Scientist: The target is ribonuclease VapC from Cyanophyceae: MGYLLDTNMVTAILKENPKVTNQLESLNRQNEEVFISGITYYEIERGLLAVKAVKKLSDFEKFLKKYQILLLDDMAIFQKASEIYADLKQRGLPIQDADIFIAATATIHNLIVVSHDSDLLRIKELQLEDWLQEELN

The starting binder is a nanobody: QWQLVESGGGLVQAGGSLRLSCTASGFLVSRYLMGWYRQTAGNEREWVAFIDKDGDINYADSVKGRFTISRDNAKNTVYLQMNSLKPEDTAVYYCATLVPVRRQAEWYWGQGTPVTVSS

Backbone model:
């Protein structure tokens, strides 16, 4: 089963967070596939460009050489996103379009989304892991 | 362990007001989607109001303008202020949150607090 890293997970990797880095290394040792969405690429790139973070842009470029970017290039993804939006609206739980497209991409490709964004919990049947989640006591 | 305890239900005359409270333990209400559902006899639970971690609020059409959800992070408590109550609002009201369990989400419910609105 493959994994789709959300923006907050890639950001944590770029900051060398040990929890996230250890989990990513574990998946690499297991030969699990890891992807990012074109949406995540856009969110990180625009933020780094806006603050002219030359070093982090270089780090991000190195990260991108290791992992394939999944684009919004299949009508099935848009159809799934529309279904997710409609379901969320009917249940009073709307979320941002970026999150809907990430979830739709993962669903069409049968991927586990890795994210710290609890808004994604609202999406029915989405497989979700949070590598930054602290244990609840 | 996670726990949700509702209070404030009771009997009230139509046109009256009631304030429900939901106190959480084991987690911070500021970190999770919090909300209220209600259930009438013989029907499925229906959503009433939600407040998310960013403070964004959504109301069901049937309660807009009459009910107000709010949150007090210091008391780890969510409130539902119910004004202009109608007999149709009679139900058991449940506090709810959505939690991660393994790779999915599950609703976590309180025990419910009954509200009866008499005509």
């Amino acid at each position: 089963m493959g994994y789709l890293l959300d923006t907050n997970m890639v950001t944590a990797i770029l900051k060398e967070n040990p929890k996230v880095t250890n989990q990513l290394e574990s998946l690499n040792r297991q030969n699990e596939e890891v992807f990012i969405s074109g949406i995540t690429y856009y969110e990180i790139e625009r933020g780094l460009l806006a603050v002219k973070a030359v070093k982090k842009l270089s780090d991000f470029e190195k990260f991108l050489k290791k992992y394939q970017i999944l684009l919004l290039d299949d009508m099935a993804i848009f159809q799934k996103a529309s279904e997710i939006y409609a379901d969320l609206k009917q249940r009073g739980l709307p979320i941002q379009d970026a999150d809907i497209f990430i979830a739709a991409t993962a669903t069409i490709h049968n991927l586990i989304v890795v994210s710290h964004d609890s808004d994604l919990l609202r999406i029915k049947e989405l497989q979700l892991e949070d590598w930054l989640q602290e244990e609840l006591n | 362990q996670w726990q949700l305890v509702e209070s404030g239900g009771g009997l009230v005359q139509a046109g009256g007001s009631l304030r429900l409270s939901c106190t959480a333990s084991g987690f911070l209400v500021s970190r999770y989607l919090m909300g209220w559902y209600r259930q009438t006899a013989g029907n499925e639970r229906e959503w009433v109001a939600f407040i998310d971690k960013d403070g964004d609020i959504n109301y069901a059409d049937s309660v807009k303008g009459r009910f107000t959800i709010s949150r007090d992070n210091a008391k780890n408590t969510v409130y539902l202020q119910m004004n202009s109550l109608k007999p149709e609002d009679t139900a058991v009201y449940y506090c709810a949150t959505l939690v991660p369990v393994r790779r999915q989400a599950e609703w976590y419910w309180g025990q419910g607090t009954p509200v009866t609105v008499s005509s």

All structures and binding outcomes here are predictions from modelled complexes, not measurements.

Numbering sequentially along each chain, binder CDR2 residues Phe50 and Asn58 rest against target Leu93 and Pro94, respectively. How does Phe50Tyr/Asn58Thr alter recognition?

Colleague: Predicted recognition worsens, so the starting design remains our reference, the best so far. No reliable pose emerges. The added hydroxyl or the branched threonine may fit this nonpolar loop poorly, but their effects can't be separated.

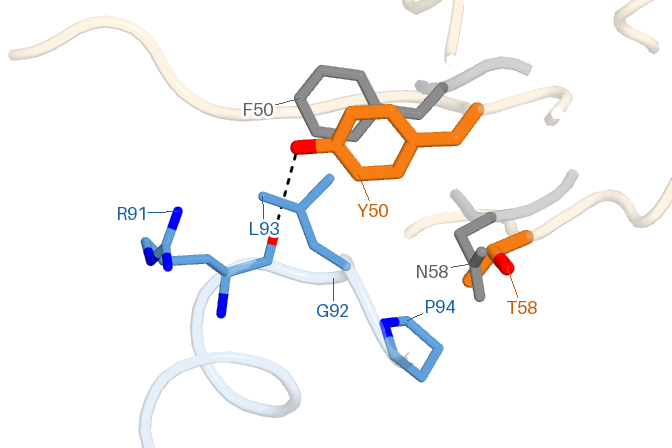
Phe50Tyr/Asn58Thr near target Leu93 and Pro94, with old side chains gray, new ones orange and target residues blue. Only one of the repeated predictions is pictured each time, with dashes for its possible hydrogen bonds; a bond that most other predictions lack is treated as absent in the text.

Scientist: In the binder's CDR3, Leu98 lies against Leu121 and Arg122 on a target helix. Is Leu98Thr a worse binder than the reference?

Colleague: Yes, it is predicted to bind far worse, with no dependable pose. Threonine is shorter and more polar, so it probably covers less of that hydrophobic surface.

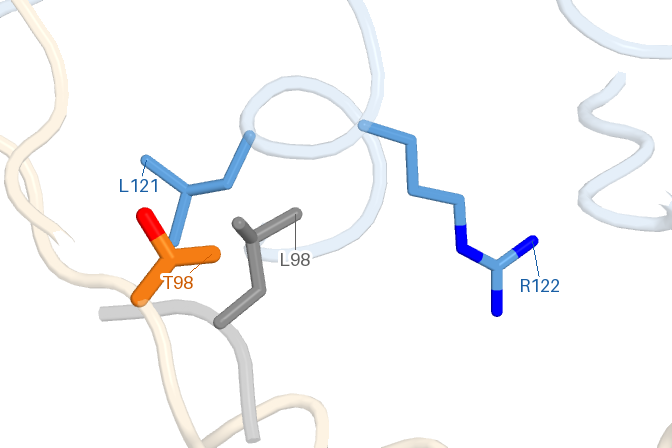
Leu98Thr beside target Leu121 and Arg122.

Scientist: Would Leu98Ile, at the same helix contact, disrupt binding?

Colleague: Yes, predicted binding is severely disrupted, and the pose is uncertain. Isoleucine is hydrophobic too, but like threonine it branches next to the backbone, which suggests that leucine's shape matters.

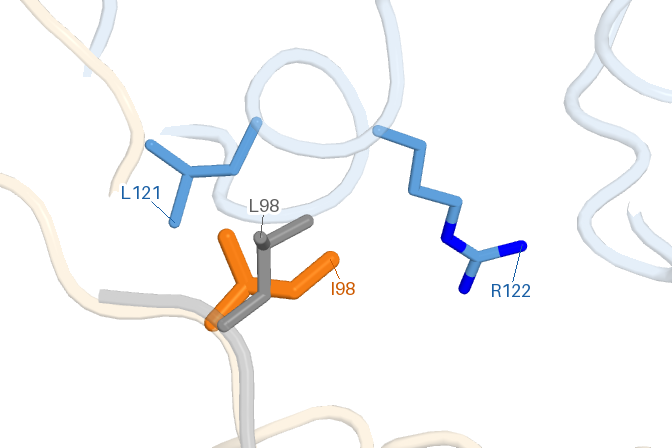
Leu98Ile beside target Leu121 and Arg122.

Scientist: Binder Arg103, in CDR3, forms a salt bridge with target Glu129, leans on Ile112, and hydrogen-bonds to Tyr3 and, backbone to backbone, Leu128. Arg103Leu: keep or toss?

Colleague: Toss; predicted binding worsens. There is no trustworthy pose, but leucine cannot supply arginine's charge or side-chain hydrogen bonds, a likely cost on these target strands.

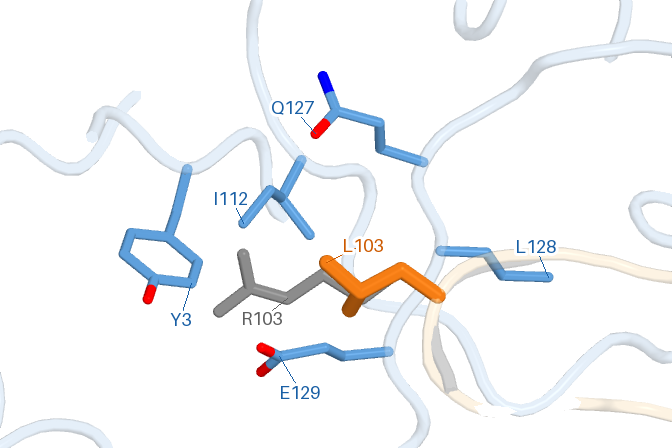
Arg103Leu with target Tyr3, Ile112, Leu128 and Glu129.

Scientist: Arg103Tyr replaces that same partner of target Glu129 and Tyr3 with an aromatic residue. Summarise the binding consequence.

Colleague: Greatly reduced binding is predicted, without a clear placement. Tyrosine can hydrogen-bond, but it is uncharged, and its rigid ring may fit poorly where flexible arginine lies.

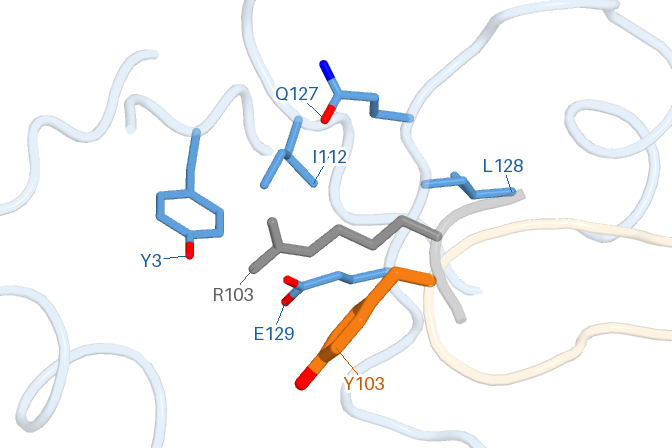
Arg103Tyr with target Tyr3, Ile112, Leu128 and Glu129.

Scientist: Ala105, also in the binder's CDR3, sits against target Leu121. What's the verdict on Ala105Gly?

Colleague: Favorable: much stronger predicted binding, and this variant becomes the reference. Gly105 only grazes Leu121, so added contact there doesn't explain the gain. Removing the methyl may relieve crowding or let the loop adopt a better backbone shape.

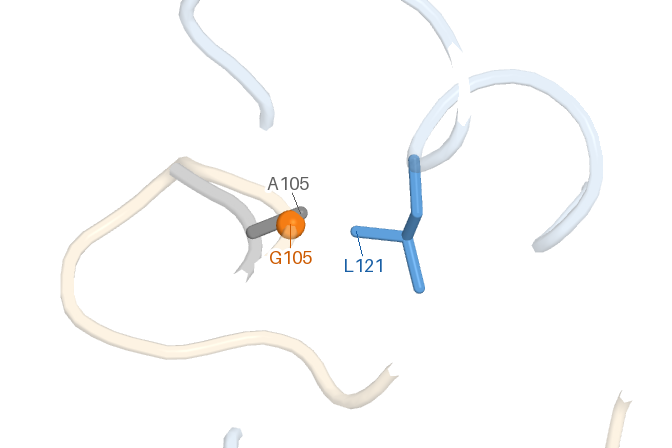
Ala105Gly beside target Leu121.

Scientist: In the same loop, Val99 just brushes target Leu121, and Arg102 has no lasting target contact. How does Val99Tyr/Arg102Tyr alter recognition?

Colleague: Modelled recognition worsens. Tyr99 only skims target Leu121 and Leu136, and Tyr102 finds no steady partner. These contacts don't explain the loss or show which mutation causes it.

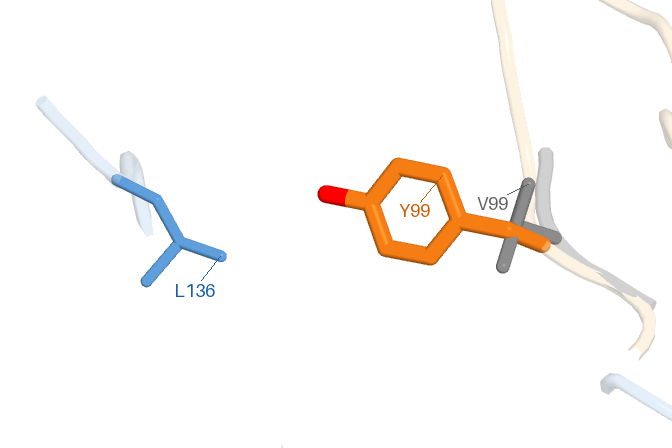
Val99Tyr near target Leu136.

Scientist: Val99Leu changes only that valine at the edge of target Leu121. Is it a worse binder than the reference?

Colleague: No, it is predicted to bind about the same, and the reference keeps valine. Leucine also makes only glancing contact with Leu121, so its extra carbon seems to add little.

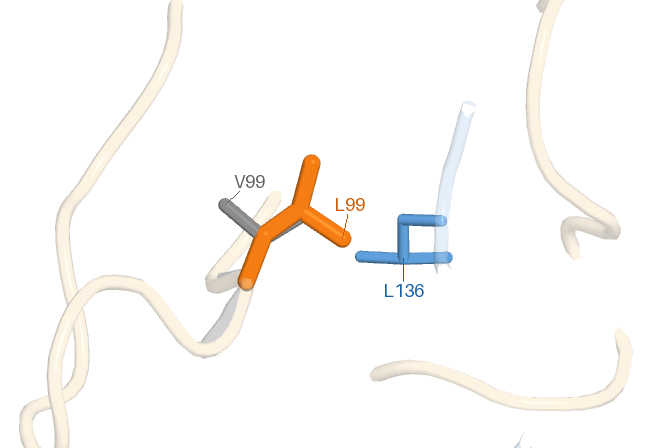
Val99Leu near target Leu136.

Scientist: In the reference, binder Arg103 lies along target Ile112 and Gln127 through Glu129, with its salt bridge and backbone bond, while Gly105 grazes target Leu121. Would Arg103Glu/Gly105Arg disrupt binding?

Colleague: Yes, predicted binding falls sharply, leaving no reliable pose. Glutamate could repel Glu129 and arginine could crowd Leu121, though this pair alone can't apportion the damage.

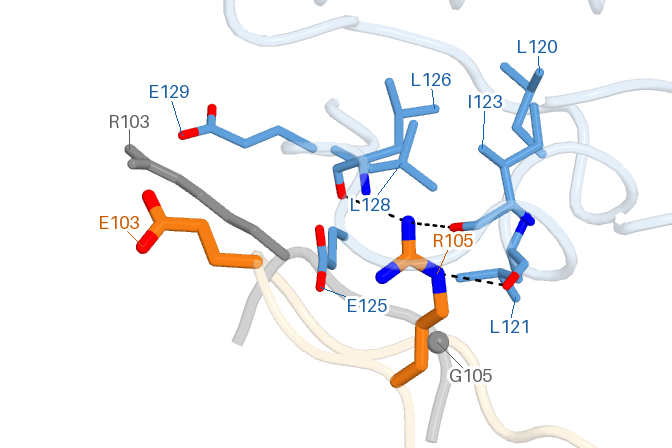
Arg103Glu/Gly105Arg with target Leu121, Glu125, Leu128 and Glu129.

Scientist: Arg103Glu alone reverses the charge paired with target Glu129. Keep or toss?

Colleague: Toss; computed binding worsens. Glu103 still touches Glu129, but like charges now meet and probably repel. The loss is smaller than with both mutations, suggesting that Gly105Arg adds harm in that pair.

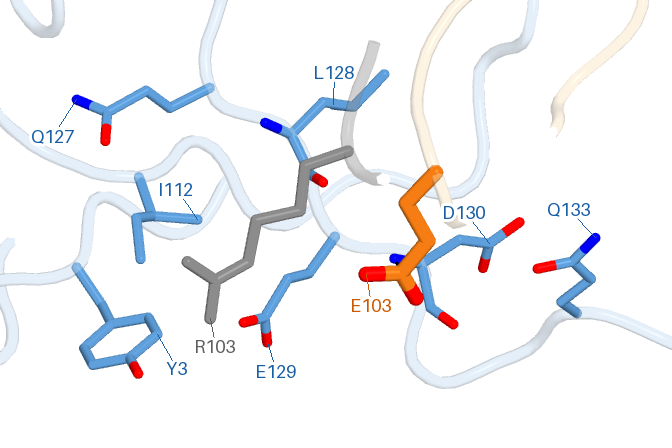
Arg103Glu with target Ile112, Gln127, Leu128 and Glu129.

Scientist: Asp52 in the binder's CDR2 forms a salt bridge with target Arg122. Summarise the consequence of Asp52Trp.

Colleague: Much weaker binding is expected, and the binder has no convincing placement. Tryptophan removes the complementary charge and adds a bulky ring, either of which could be responsible.

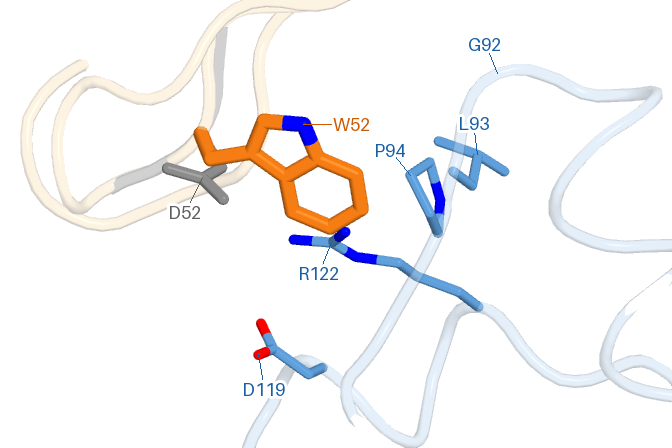
Asp52Trp laid onto the earlier design's pose, near target Leu93, Asp119 and Arg122.

Scientist: Tyr32 in the binder's CDR1 makes only faint contact with target Leu136. What's the verdict on Tyr32Lys?

Colleague: Favorable: stronger predicted binding, so it joins Ala105Gly in the reference. Lys32 has no steady target contact, but binder Leu33 now reaches target Arg122, and binder Gln104 meets target Glu125. The benefit may be indirect, through how the loops settle.

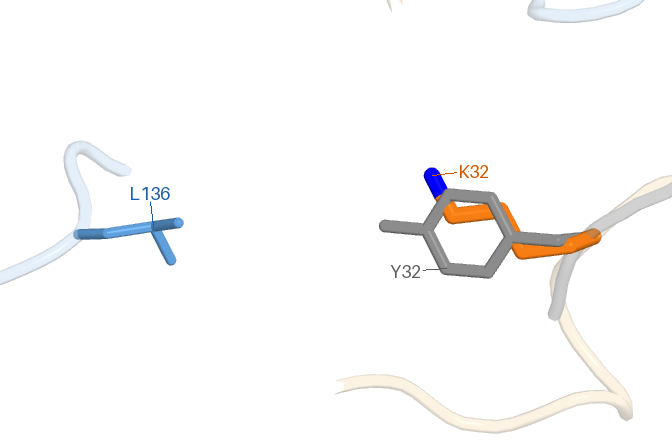
Tyr32Lys near target Leu136.

Scientist: In this reference, binder Arg103 retains its strand contacts, including the salt bridge to target Glu129. How does Arg103Leu alter recognition here?

Colleague: Predicted recognition worsens here too. Leu103 keeps the backbone bond to target Leu128 and touches Gln127 and Glu129, but loses the salt bridge and the Ile112 contact. Backbone pairing apparently can't make up for arginine's charge and reach.

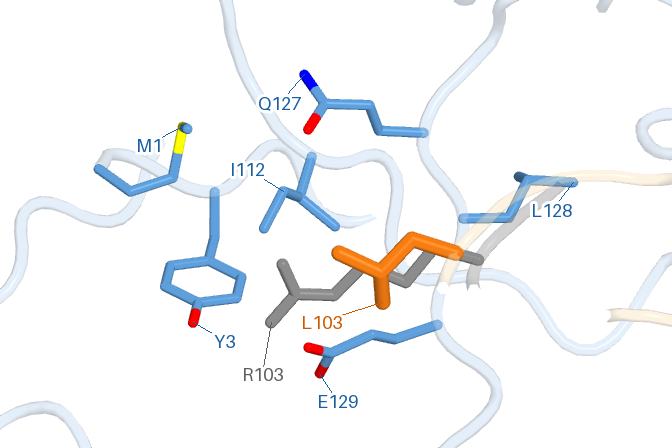
Arg103Leu with target Ile112, Gln127, Leu128 and Glu129.

Scientist: Binder Phe50 rests its ring on target Leu93. Is Phe50Asp a worse binder than the reference?

Colleague: Yes, far worse in the prediction, with no dependable pose. A short, charged side chain probably leaves Leu93 poorly covered and is costly to bury beside it.

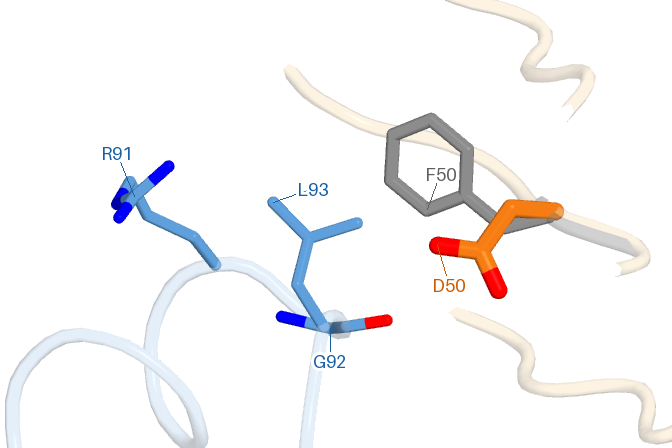
Phe50Asp laid onto the earlier design's pose, near target Arg91, Gly92 and Leu93.

Scientist: Binder Asp56 in CDR2 has no steady target contact, while Pro100 in CDR3 sits on target Leu121. Would Asp56Asn/Pro100Leu disrupt binding?

Colleague: No, it enhances predicted binding, and both mutations enter the reference. Leu100 spans target Leu121 and Leu128, Asn56 still lacks a steady partner, and binder Gln104 loses its contact with target Glu125. Broader hydrophobic packing is a plausible reason, but neither mutation is isolated, so the gain belongs to the pair.

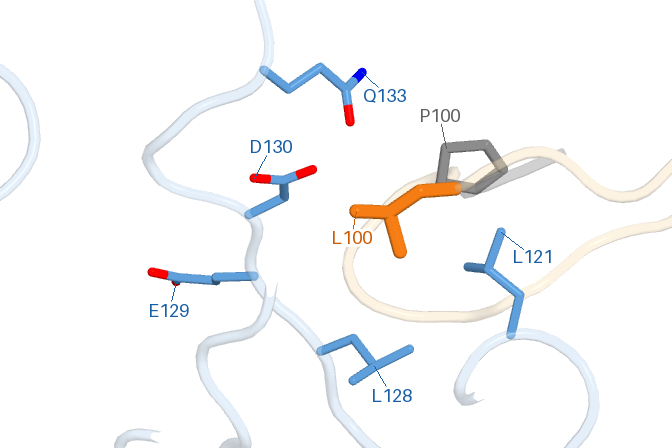
Pro100Leu with target Leu121, Leu128 and Glu129.

Scientist: Which design is best overall?

Colleague: The Tyr32Lys/Asp56Asn/Pro100Leu/Ala105Gly variant, which has a confidently modelled interface and is predicted to bind far better than the start: QWQLVESGGGLVQAGGSLRLSCTASGFLVSRKLMGWYRQTAGNEREWVAFIDKDGNINYADSVKGRFTISRDNAKNTVYLQMNSLKPEDTAVYYCATLVLVRRQGEWYWGQGTPVTVSS

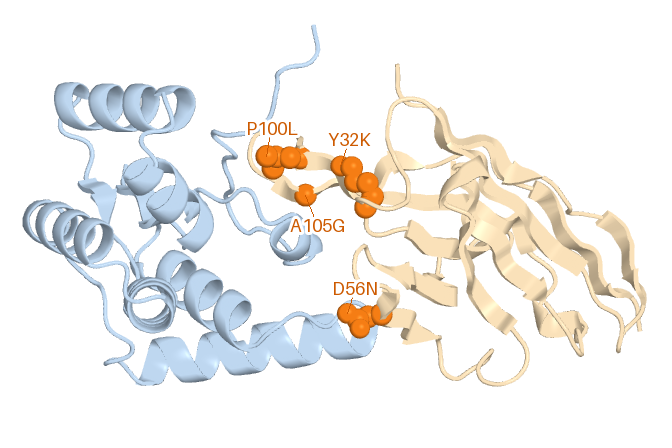
The whole final complex, with the target pale blue, the binder pale orange and side chains that differ from the start as orange spheres.

Scientist: What does this target want from a binder?

Colleague: The predictions favor hydrophobic cover over two patches. At the target's Leu93 loop, binder Phe50 is preferred to aspartate, with Leu33, Trp47, Asn58 and Trp107 also in contact, though none of those four is varied alone. At target Leu121, they favor leucine at binder position 98 and tiny glycine at 105. The best design also reaches target Leu128 with Leu100, and carries Lys32 and Asn56 outside the steady contacts.

Around those patches, they favor complementary charges: binder Arg103 with target Glu129, and binder Asp52 with target Arg122. Binder Lys53 also pairs with target Asp119, although no variant tests it.

They disfavor branching next to the backbone at binder position 98, an acid at 50, a bulky neutral ring at 52, and leucine, tyrosine or glutamate in place of Arg103.